Notebook on a 70-residue minibinder for protein adenylyltransferase from Methanobrevibacter

Target, protein adenylyltransferase (possibly one domain of it): MIHKTQLSKSKNSNKRKQIAIDFANSLNNPEIEKIILFGSVARGEDNKDSDIDILIVTFNVDDDLMIEDEIYGKTFDILLETGEYLSVKMIDSEHYKRHINFSFYKNIEKDGVLIG
Starting design, the first reference: EEEEEETEEDAGLPPEERRARRFERRLRRETRYFYKYLSVLRGEGASKAGLLEAAEEMKAYLEALEAAFQ

Predicted starting complex, target first:
Amino acid sequence: MIHKTQLSKSKNSNKRKQIAIDFANSLNNPEIEKIILFGSVARGEDNKDSDIDILIVTFNVDDDLMIEDEIYGKTFDILLETGEYLSVKMIDSEHYKRHINFSFYKNIEKDGVLIG
Amino acid sequence: EEEEEETEEDAGLPPEERRARRFERRLRRETRYFYKYLSVLRGEGASKAGLLEAAEEMKAYLEALEAAFQ
């Protein structure tokens, strides 16, 4: 209760963050383990030129072009509808866990926001 | 480059439905290629307005493909 209300009414509410949340909520693929918003939007430091940085962690599936097609179809539509560019990176769960100490993933663990 | 491919999901379907499914797969594949290209343009310094303009051209291309399919 308190988390949802504060997110929607607090200083953390913004257009780009809401676009990311709506994107994450639109995905129903069971191969997705989690979706993390990171970068300047996650930190609340975004501006007009910022991308919406998203990491999608998937279960270890070698050949799933359906998930890529769904993601890119939705991100393409979002760009057309809003002008906002979603920069989506996908990584399998084992790779993420194995390399958690790399600076990129440490920054995501520090500043990222779980959105799905 | 046009690819006419069938999957195991197409087997046993009426011919018109098989044709429609192949076309849908082509549209999804083209959209995937377009977004990857937008990613390259962004990395080379294109503005978000420039990306939107490119996306509008890509959309027009996809609509022309759909019209020709009909």
């Amino acid at each position: 209760m308190i988390h949802k209300t504060q997110l929607s009414k607090s200083k953390n509410s913004n257009k780009r963050k809401q676009i990311a949340i709506d994107f994450a909520n639109s995905l129903n693929n069971p191969e997705i383990e989690k979706i993390i918003l990171f970068g300047s939007v996650a930190r609340g430091e975004d501006n007009k030129d910022s991308d919406i940085d998203i990491l999608i962690v998937t279960f270890n599936v070698d050949d799933d072009l359906m998930i890529e097609d769904e993601i890119y179809g939705k991100t393409f539509d979002i760009l057309l509808e809003t002008g906002e560019y979603l920069s989506v990176k996908m990584i399998d769960s084992e790779h993420y866990k194995r390399h958690i100490n790399f600076s990129f993933y440490k920054n995501i663990e520090k500043d990222g926001v779980l959105i799905g | 480059e046009e690819e006419e491919e069938e999957t195991e999901e197409d087997a046993g379907l009426p011919p018109e439905e098989r044709r429609a499914r192949r076309f849908e797969r082509r549209l999804r594949r083209e959209t995937r290629y377009f977004y990857k290209y937008l990613s390259v343009l962004r990395g080379e310094g294109a503005s978000k307005a420039g990306l939107l303009e490119a996306a509008e051209e890509m959309k027009a291309y996809l609509e022309a493909l759909e019209a020709a399919f009909q």

All structures and all binding outcomes below were computed; none was measured in an experiment.

The site on the target combined a helical surface with nearby loops and a short stretch of strand. Phe76, Leu79 and Leu80 gave it a greasy patch, Tyr72 and Tyr85 added aromatic rings, and Glu68, Asp69, Asp51 and Glu84 supplied negative charge. The binder met it with two helices. In helix 1, Arg32 paired with target Asp69, Arg42 paired with target Asp51, and Tyr35 lay among Tyr72, Thr75, Phe76 and Tyr85. In helix 2, Leu51, Leu52, Ala55 and Met58 faced the nonpolar patch and Tyr85, while binder Lys48 paired with target Glu84. Each design below was compared with the reference of the moment.

1. Ala55Ile. Ala55, in helix 2 of the binder, sat against target Phe76, Leu79 and Leu80. Upon Ala55Ile, the complex with the target was predicted to form less readily, and the reference stayed as it was. The interface was not modelled with confidence, so no new contacts could be read. Isoleucine is bulkier than alanine, and a shortage of room there is a possible reason.

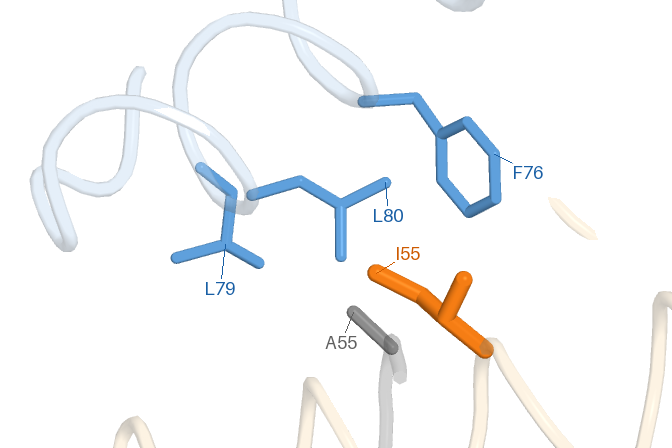
Ala55Ile in close-up, with the old side chain in gray, the new one in orange, and target Phe76, Leu79 and Leu80 in blue. Each close-up shows one of several predicted models, with close polar atoms joined by dashes; the text counts only contacts that most of the models share.

2. Leu51His. Leu51, also in helix 2, rested against the ring of target Tyr85. What was modelled in this case was Leu51His, and it appeared to impair predicted binding to the target. The reference was kept. The placement of His51 was too uncertain to interpret. Histidine is more polar than leucine, which may suit this largely nonpolar contact poorly.

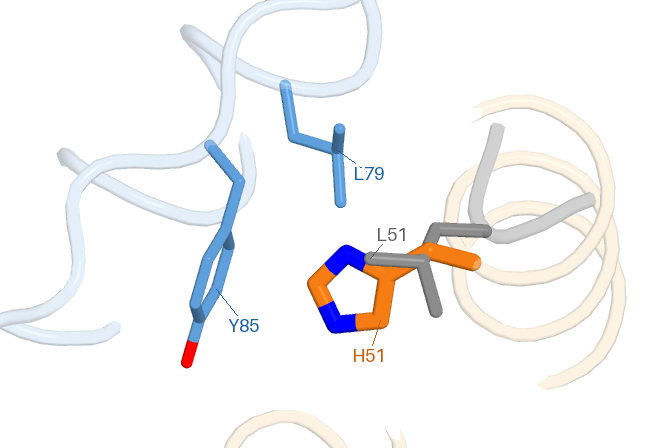
Leu51His in close-up, beside target Leu79 and Tyr85.

3. Ala55Leu. The substitution returned to Ala55 and its neighbors on the target, Phe76, Leu79 and Leu80. The Ala55Leu mutant was predicted to bind the target less avidly than the reference, which did not change. Again the model gave no trustworthy position for the new side chain. Leucine, like isoleucine, is larger than alanine, so crowding remained a plausible explanation.

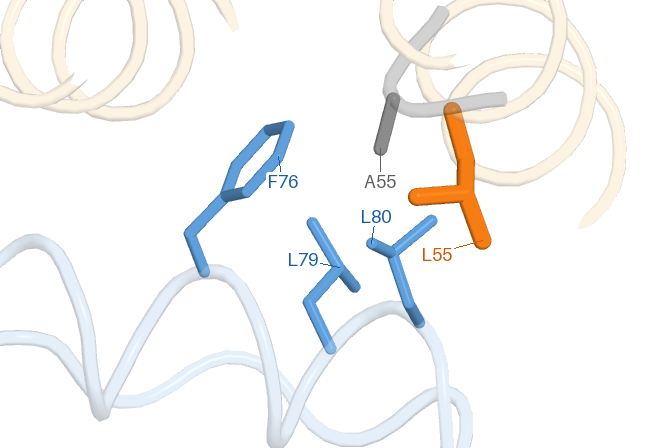
Ala55Leu laid onto the pose of the earlier design, near target Phe76, Leu79 and Leu80.

4. Ala55Val. Here the same alanine, touching the same three target residues, was replaced by a smaller branched side chain than isoleucine. Upon Ala55Val, the complex was expected to form less readily, and the reference was retained. The pose was once more too unsure to give contacts. Valine still adds bulk to alanine, in keeping with a tight fit at this position.

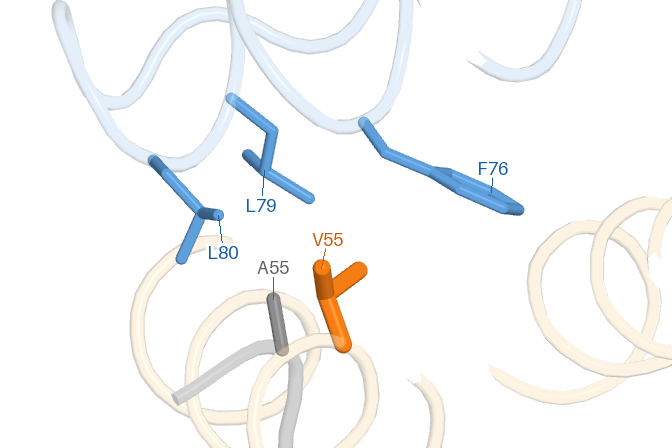
Ala55Val in close-up, with target Phe76, Leu79 and Leu80.

5. Leu62Val. Leu62, further along helix 2, made only a marginal contact with target Phe76. What was modelled was Leu62Val, and it appeared to leave predicted binding to the target unaffected; the reference stayed in place. Val62 had no lasting contact with the target. Thr31 also lost its contact with Phe76, and Lys36 its contact with Tyr72. Leu62 had contributed little contact to begin with, which may be why its trimming cost so little.

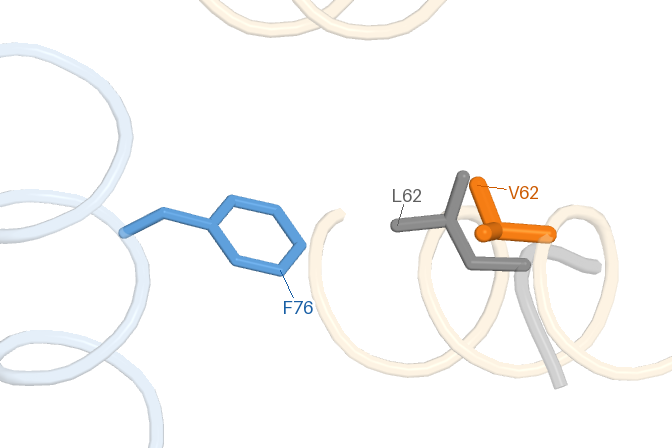
Leu62Val in close-up, near target Phe76.

6. Tyr35Gln. Tyr35, in helix 1, touched target Tyr72, Thr75, Phe76 and Tyr85, and its side chain hydrogen-bonded to the backbone of Leu86. The Tyr35Gln mutant was predicted to bind the target about as well as the reference, which was not replaced. Gln35 kept Tyr72 and hydrogen-bonded to Thr75. Elsewhere, Arg28 gained a salt bridge with Asp69, while Lys36 lost Tyr72. The new polar contacts may have offset the lost aromatic ones.

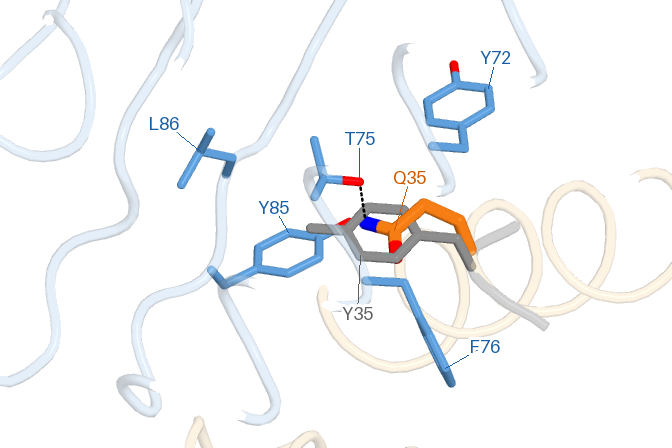
Tyr35Gln in close-up, among target Tyr72, Thr75, Phe76, Tyr85 and Leu86.

7. Arg28Lys/Ser39Asp. Both positions are in helix 1. Arg28 lay against target Asp69, and Ser39 only grazed target Tyr85. Upon Arg28Lys/Ser39Asp, the complex was predicted to form more readily, and this design became the reference. Lys28 kept the contact with Asp69. Asp39 hydrogen-bonded to Tyr85 through both its side chain and its backbone. The added polar contact may have helped, but the two substitutions were not tested apart, so neither can be given the credit.

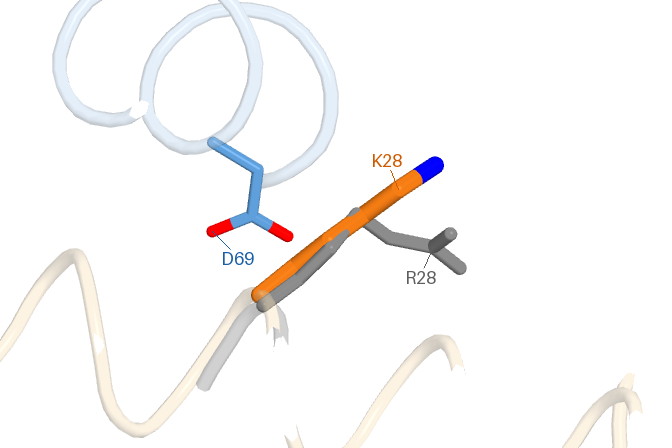
Arg28Lys from the double substitution, in close-up beside target Asp69.

8. Lys36His/Ala55Val. In the new reference, Lys36 of helix 1 formed a salt bridge with target Glu68 and lay along Tyr72; Ala55 still touched Phe76, Leu79 and Leu80. What was modelled was the pair Lys36His/Ala55Val, and it appeared to impair predicted binding severely. The reference was unchanged. Neither new side chain was placed with confidence. Ala55Val had already been unfavorable alone, and histidine may give up lysine's charge pairing, but the share of each is unknown.

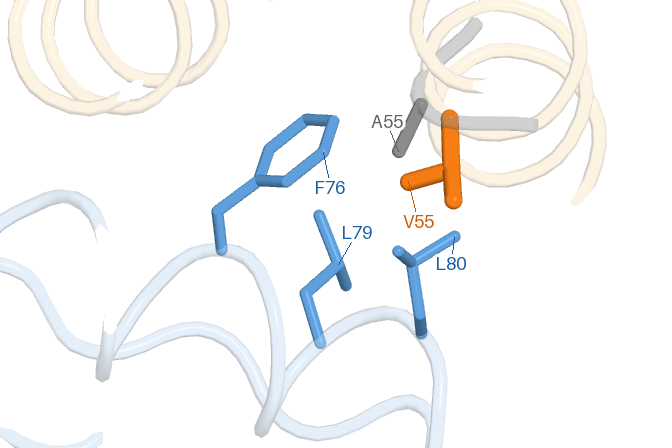
Ala55Val from the double substitution, laid onto the pose of the earlier design near target Phe76, Leu79 and Leu80.

9. Lys28Ala. Lys28, introduced two designs earlier, rested against target Asp69. The Lys28Ala mutant was predicted to bind the target more avidly than the reference, and so took its place. Ala28 still touched Asp69. The model had shown no salt bridge from Lys28, so little specific pairing was lost, but the contacts do not explain why binding should improve.

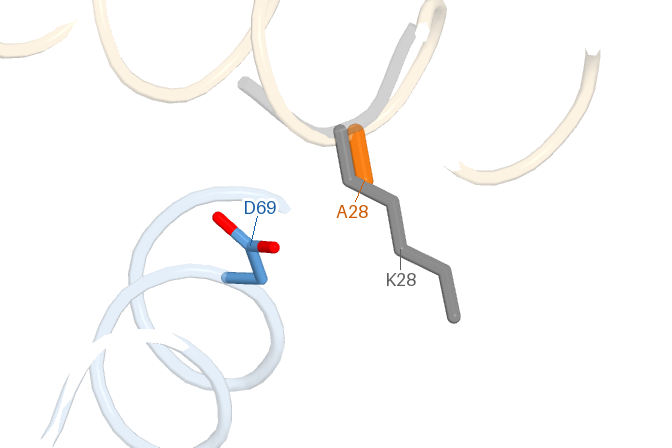
Lys28Ala in close-up, beside target Asp69.

10. Arg42Gln/Leu51Ile. Arg42, in helix 1, formed a salt bridge with target Asp51, hydrogen-bonded to the backbone of Asp49 and lay against Tyr85; Leu51 also touched Tyr85. Upon Arg42Gln/Leu51Ile, the complex was predicted to form far less readily, and the reference was kept. Gln42 retained Tyr85 and a hydrogen bond to Asp51, and Ile51 touched Leu79 and Tyr85. Glu56 gained Leu80, but Ala55 lost Phe76 and Leu80, and Lys59 lost Phe76. Glutamine is uncharged, so the lost salt bridge may have mattered, though the pair alone could not show it.

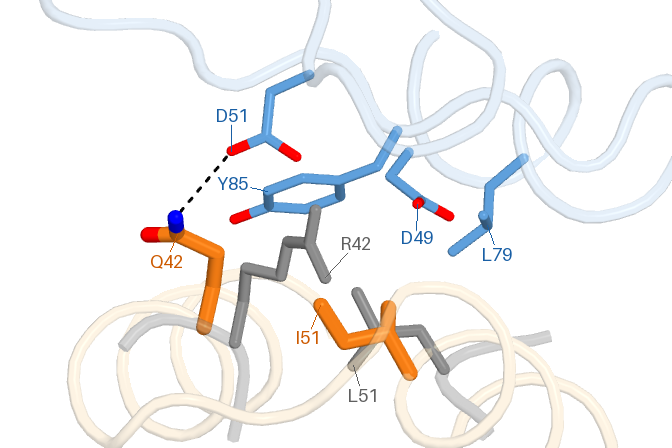
Arg42Gln/Leu51Ile in close-up, near target Asp49, Asp51, Leu79 and Tyr85.

11. Met58His. Met58, in helix 2, sat against target Phe76. What was modelled was Met58His, and it appeared to enhance predicted binding to the target; this design became the reference. His58 held on to Phe76, and Phe34 gained contact with it, while Leu38, Lys59 and Leu62 lost theirs. Histidine is aromatic, as is Phe76, so a ring-to-ring contact may have helped.

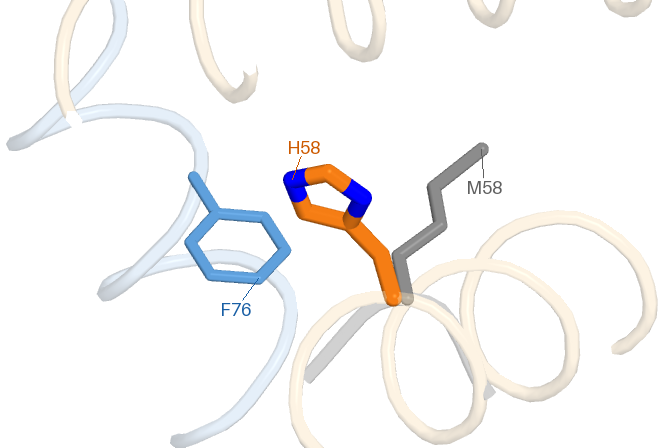
Met58His in close-up, beside target Phe76.

12. Glu53Ala. Glu53, in helix 2, had no lasting contact with the target. The Glu53Ala mutant was predicted to bind the target just as the reference did, and the reference stood. Ala53 made no lasting contact either. Binder Lys48 lost its packing against target Glu84. A residue away from the interface would be expected to have little direct effect.

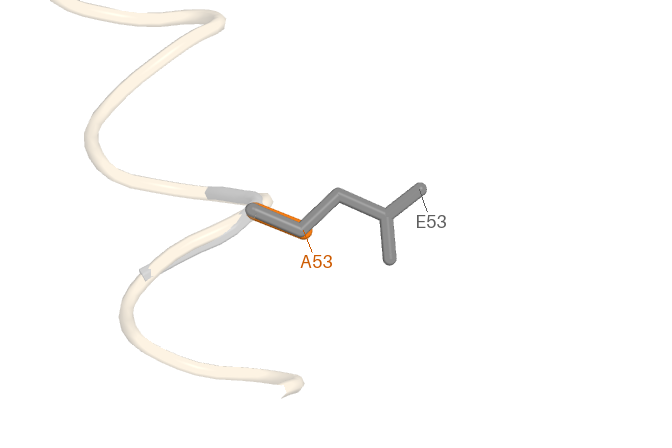
Glu53Ala in close-up, with no target residue near enough to be drawn.

13. Leu62Val. This substitution was tried again, now on a reference carrying Ala28, Asp39 and His58. Leu62 still had only a slight contact with target Phe76. Upon Leu62Val, the complex was predicted to form less readily, and the reference did not change. Val62 lost steady contact with the target. The smaller side chain covers less nonpolar surface, but why this cost more here than in the earlier background is not clear from the contacts.

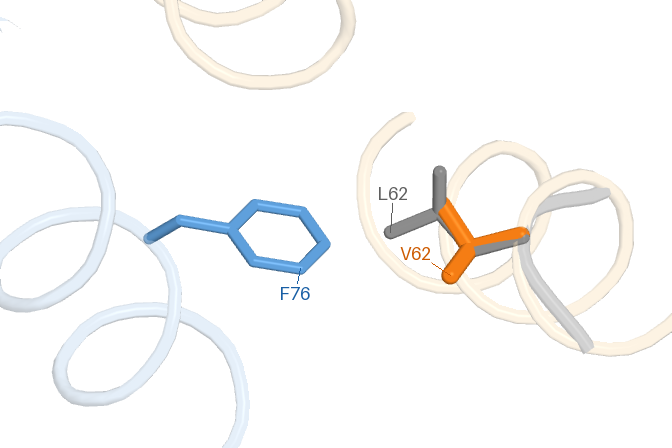
Leu62Val in the later reference, in close-up near target Phe76.

14. Leu52Trp. Leu52, in helix 2, lay against target Leu79 and Leu80. What was modelled was Leu52Trp, and it appeared to leave predicted binding to the target unaffected, so the reference was retained. Trp52 kept both leucines and added a side-chain hydrogen bond to the backbone of Leu80. Both side chains are large and largely nonpolar, which may explain why they served equally well.

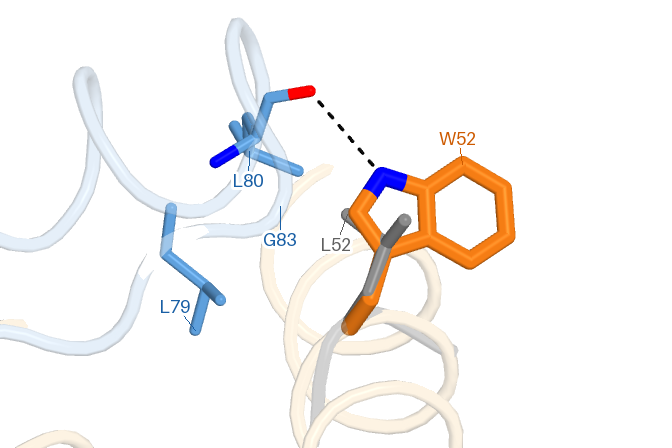
Leu52Trp in close-up, with target Leu79, Leu80 and Gly83.

15. Phe34Val. Phe34, in helix 1, rested against target Phe76. The Phe34Val mutant was predicted to bind the target less avidly than the reference, which was kept. Val34 had no lasting contact with the target, and binder Lys48 lost its packing against target Glu84. Valine is smaller and has no aromatic ring, so the lost contact with Phe76 is a likely cause.

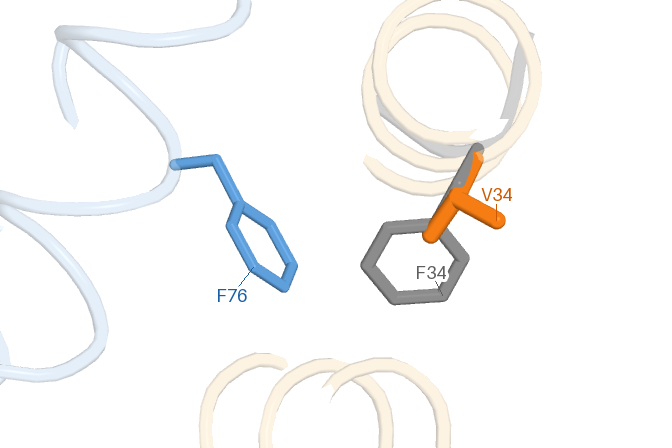
Phe34Val in close-up, near target Phe76.

16. Leu51Ile. Leu51 touched target Tyr85, and this time its replacement was tested alone. Upon Leu51Ile, the complex was predicted to form as readily as before, and the reference stayed. Ile51 touched both Leu79 and Tyr85, while binder Lys48 lost its packing against Glu84. Leucine and isoleucine are similar in size and polarity. The result hints that Arg42Gln did most of the harm in the earlier pair, although the reference had since changed.

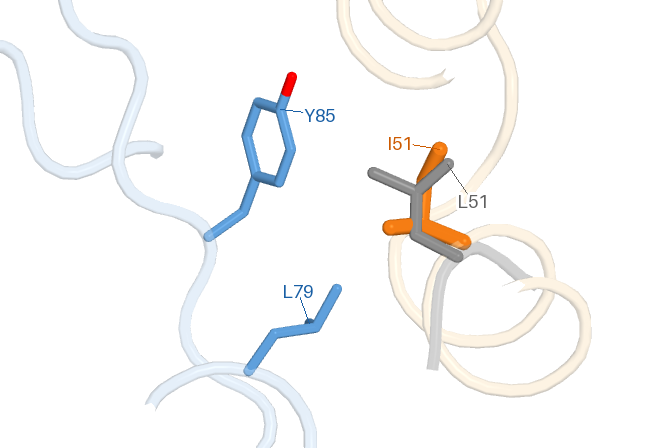
Leu51Ile in close-up, beside target Leu79 and Tyr85.

17. Leu38Arg. Leu38, in helix 1, made slight contact with target Leu79 and Tyr85. What was modelled was Leu38Arg, and it appeared to impair predicted binding to the target severely; the reference was unchanged. Arg38 lay against Leu79 and Tyr85 and hydrogen-bonded to Thr75. Tyr35 gained Gly73, Lys48 gained Tyr85 and Leu51 gained Leu79, but Ala28 lost Asp69, Thr31 lost Phe76 and Arg32 lost Glu68. A charged side chain in a largely nonpolar setting may have outweighed the new contacts.

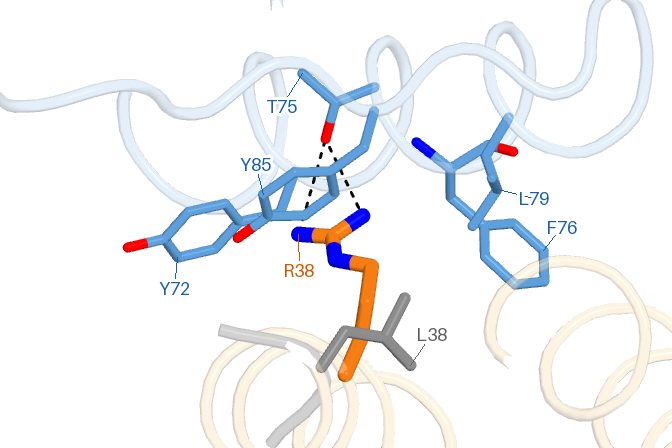
Leu38Arg in close-up, among target Tyr72, Thr75, Phe76, Leu79 and Tyr85.

18. Lys36Arg. Lys36 formed a salt bridge with target Glu68 and lay along Tyr72. The Lys36Arg mutant was predicted to bind the target about as well as the reference, which was not replaced. Arg36 made only slight contact with Glu68 and Tyr72. Both side chains are positively charged, so a general attraction to the acidic surface may have persisted.

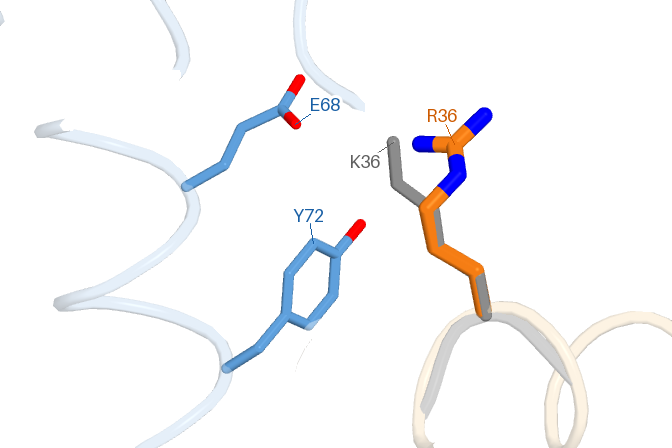
Lys36Arg in close-up, near target Glu68 and Tyr72.

The best design overall was the Met58His design, which differed from the start by Arg28Ala, Ser39Asp and Met58His. It was predicted to bind far better than the starting design, with a confidently modelled interface.

Final design: EEEEEETEEDAGLPPEERRARRFERRLARETRYFYKYLDVLRGEGASKAGLLEAAEEHKAYLEALEAAFQ

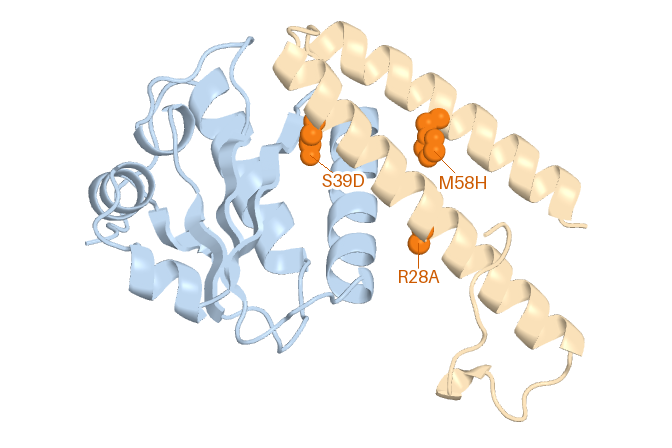
The whole final complex, with the target in pale blue, the binder in pale orange, and the side chains that differ from the start as orange spheres.

What this target wants from a binder, as far as the predictions go, is a closely fitted nonpolar face flanked by charge. Position 55 favored alanine: valine, isoleucine and leucine were each predicted to be worse against Phe76, Leu79 and Leu80. Position 51 accepted leucine or isoleucine but not histidine, and position 52 accepted leucine or tryptophan. At position 38, leucine was strongly favored over arginine. Around Phe76, the predictions favored an aromatic residue at 34 over valine and histidine at 58 over methionine. Leucine at 62 was the safer choice, since valine was neutral in one background and worse in another.

At the charged edge, lysine and arginine at 36 were predicted to be equivalent near Glu68; histidine there was tried only alongside the unfavorable Ala55Val. Arginine at 42, facing Asp49 and Asp51, looks worth keeping, though its replacement was never tested alone. Arg32 and Lys48 also met acidic target residues, but neither was varied.

Not every contact needed its original chemistry. Tyrosine and glutamine at 35 were predicted to be level, and alanine at 28 was favored over lysine despite the nearby Asp69. Aspartate at 39 belongs to the best design, but its own effect remains unseparated from that of Arg28Lys. Position 53, away from the target, tolerated alanine. The predictions advise against extra bulk at 55, a charge at 38, and the loss of the aromatic ring at 34.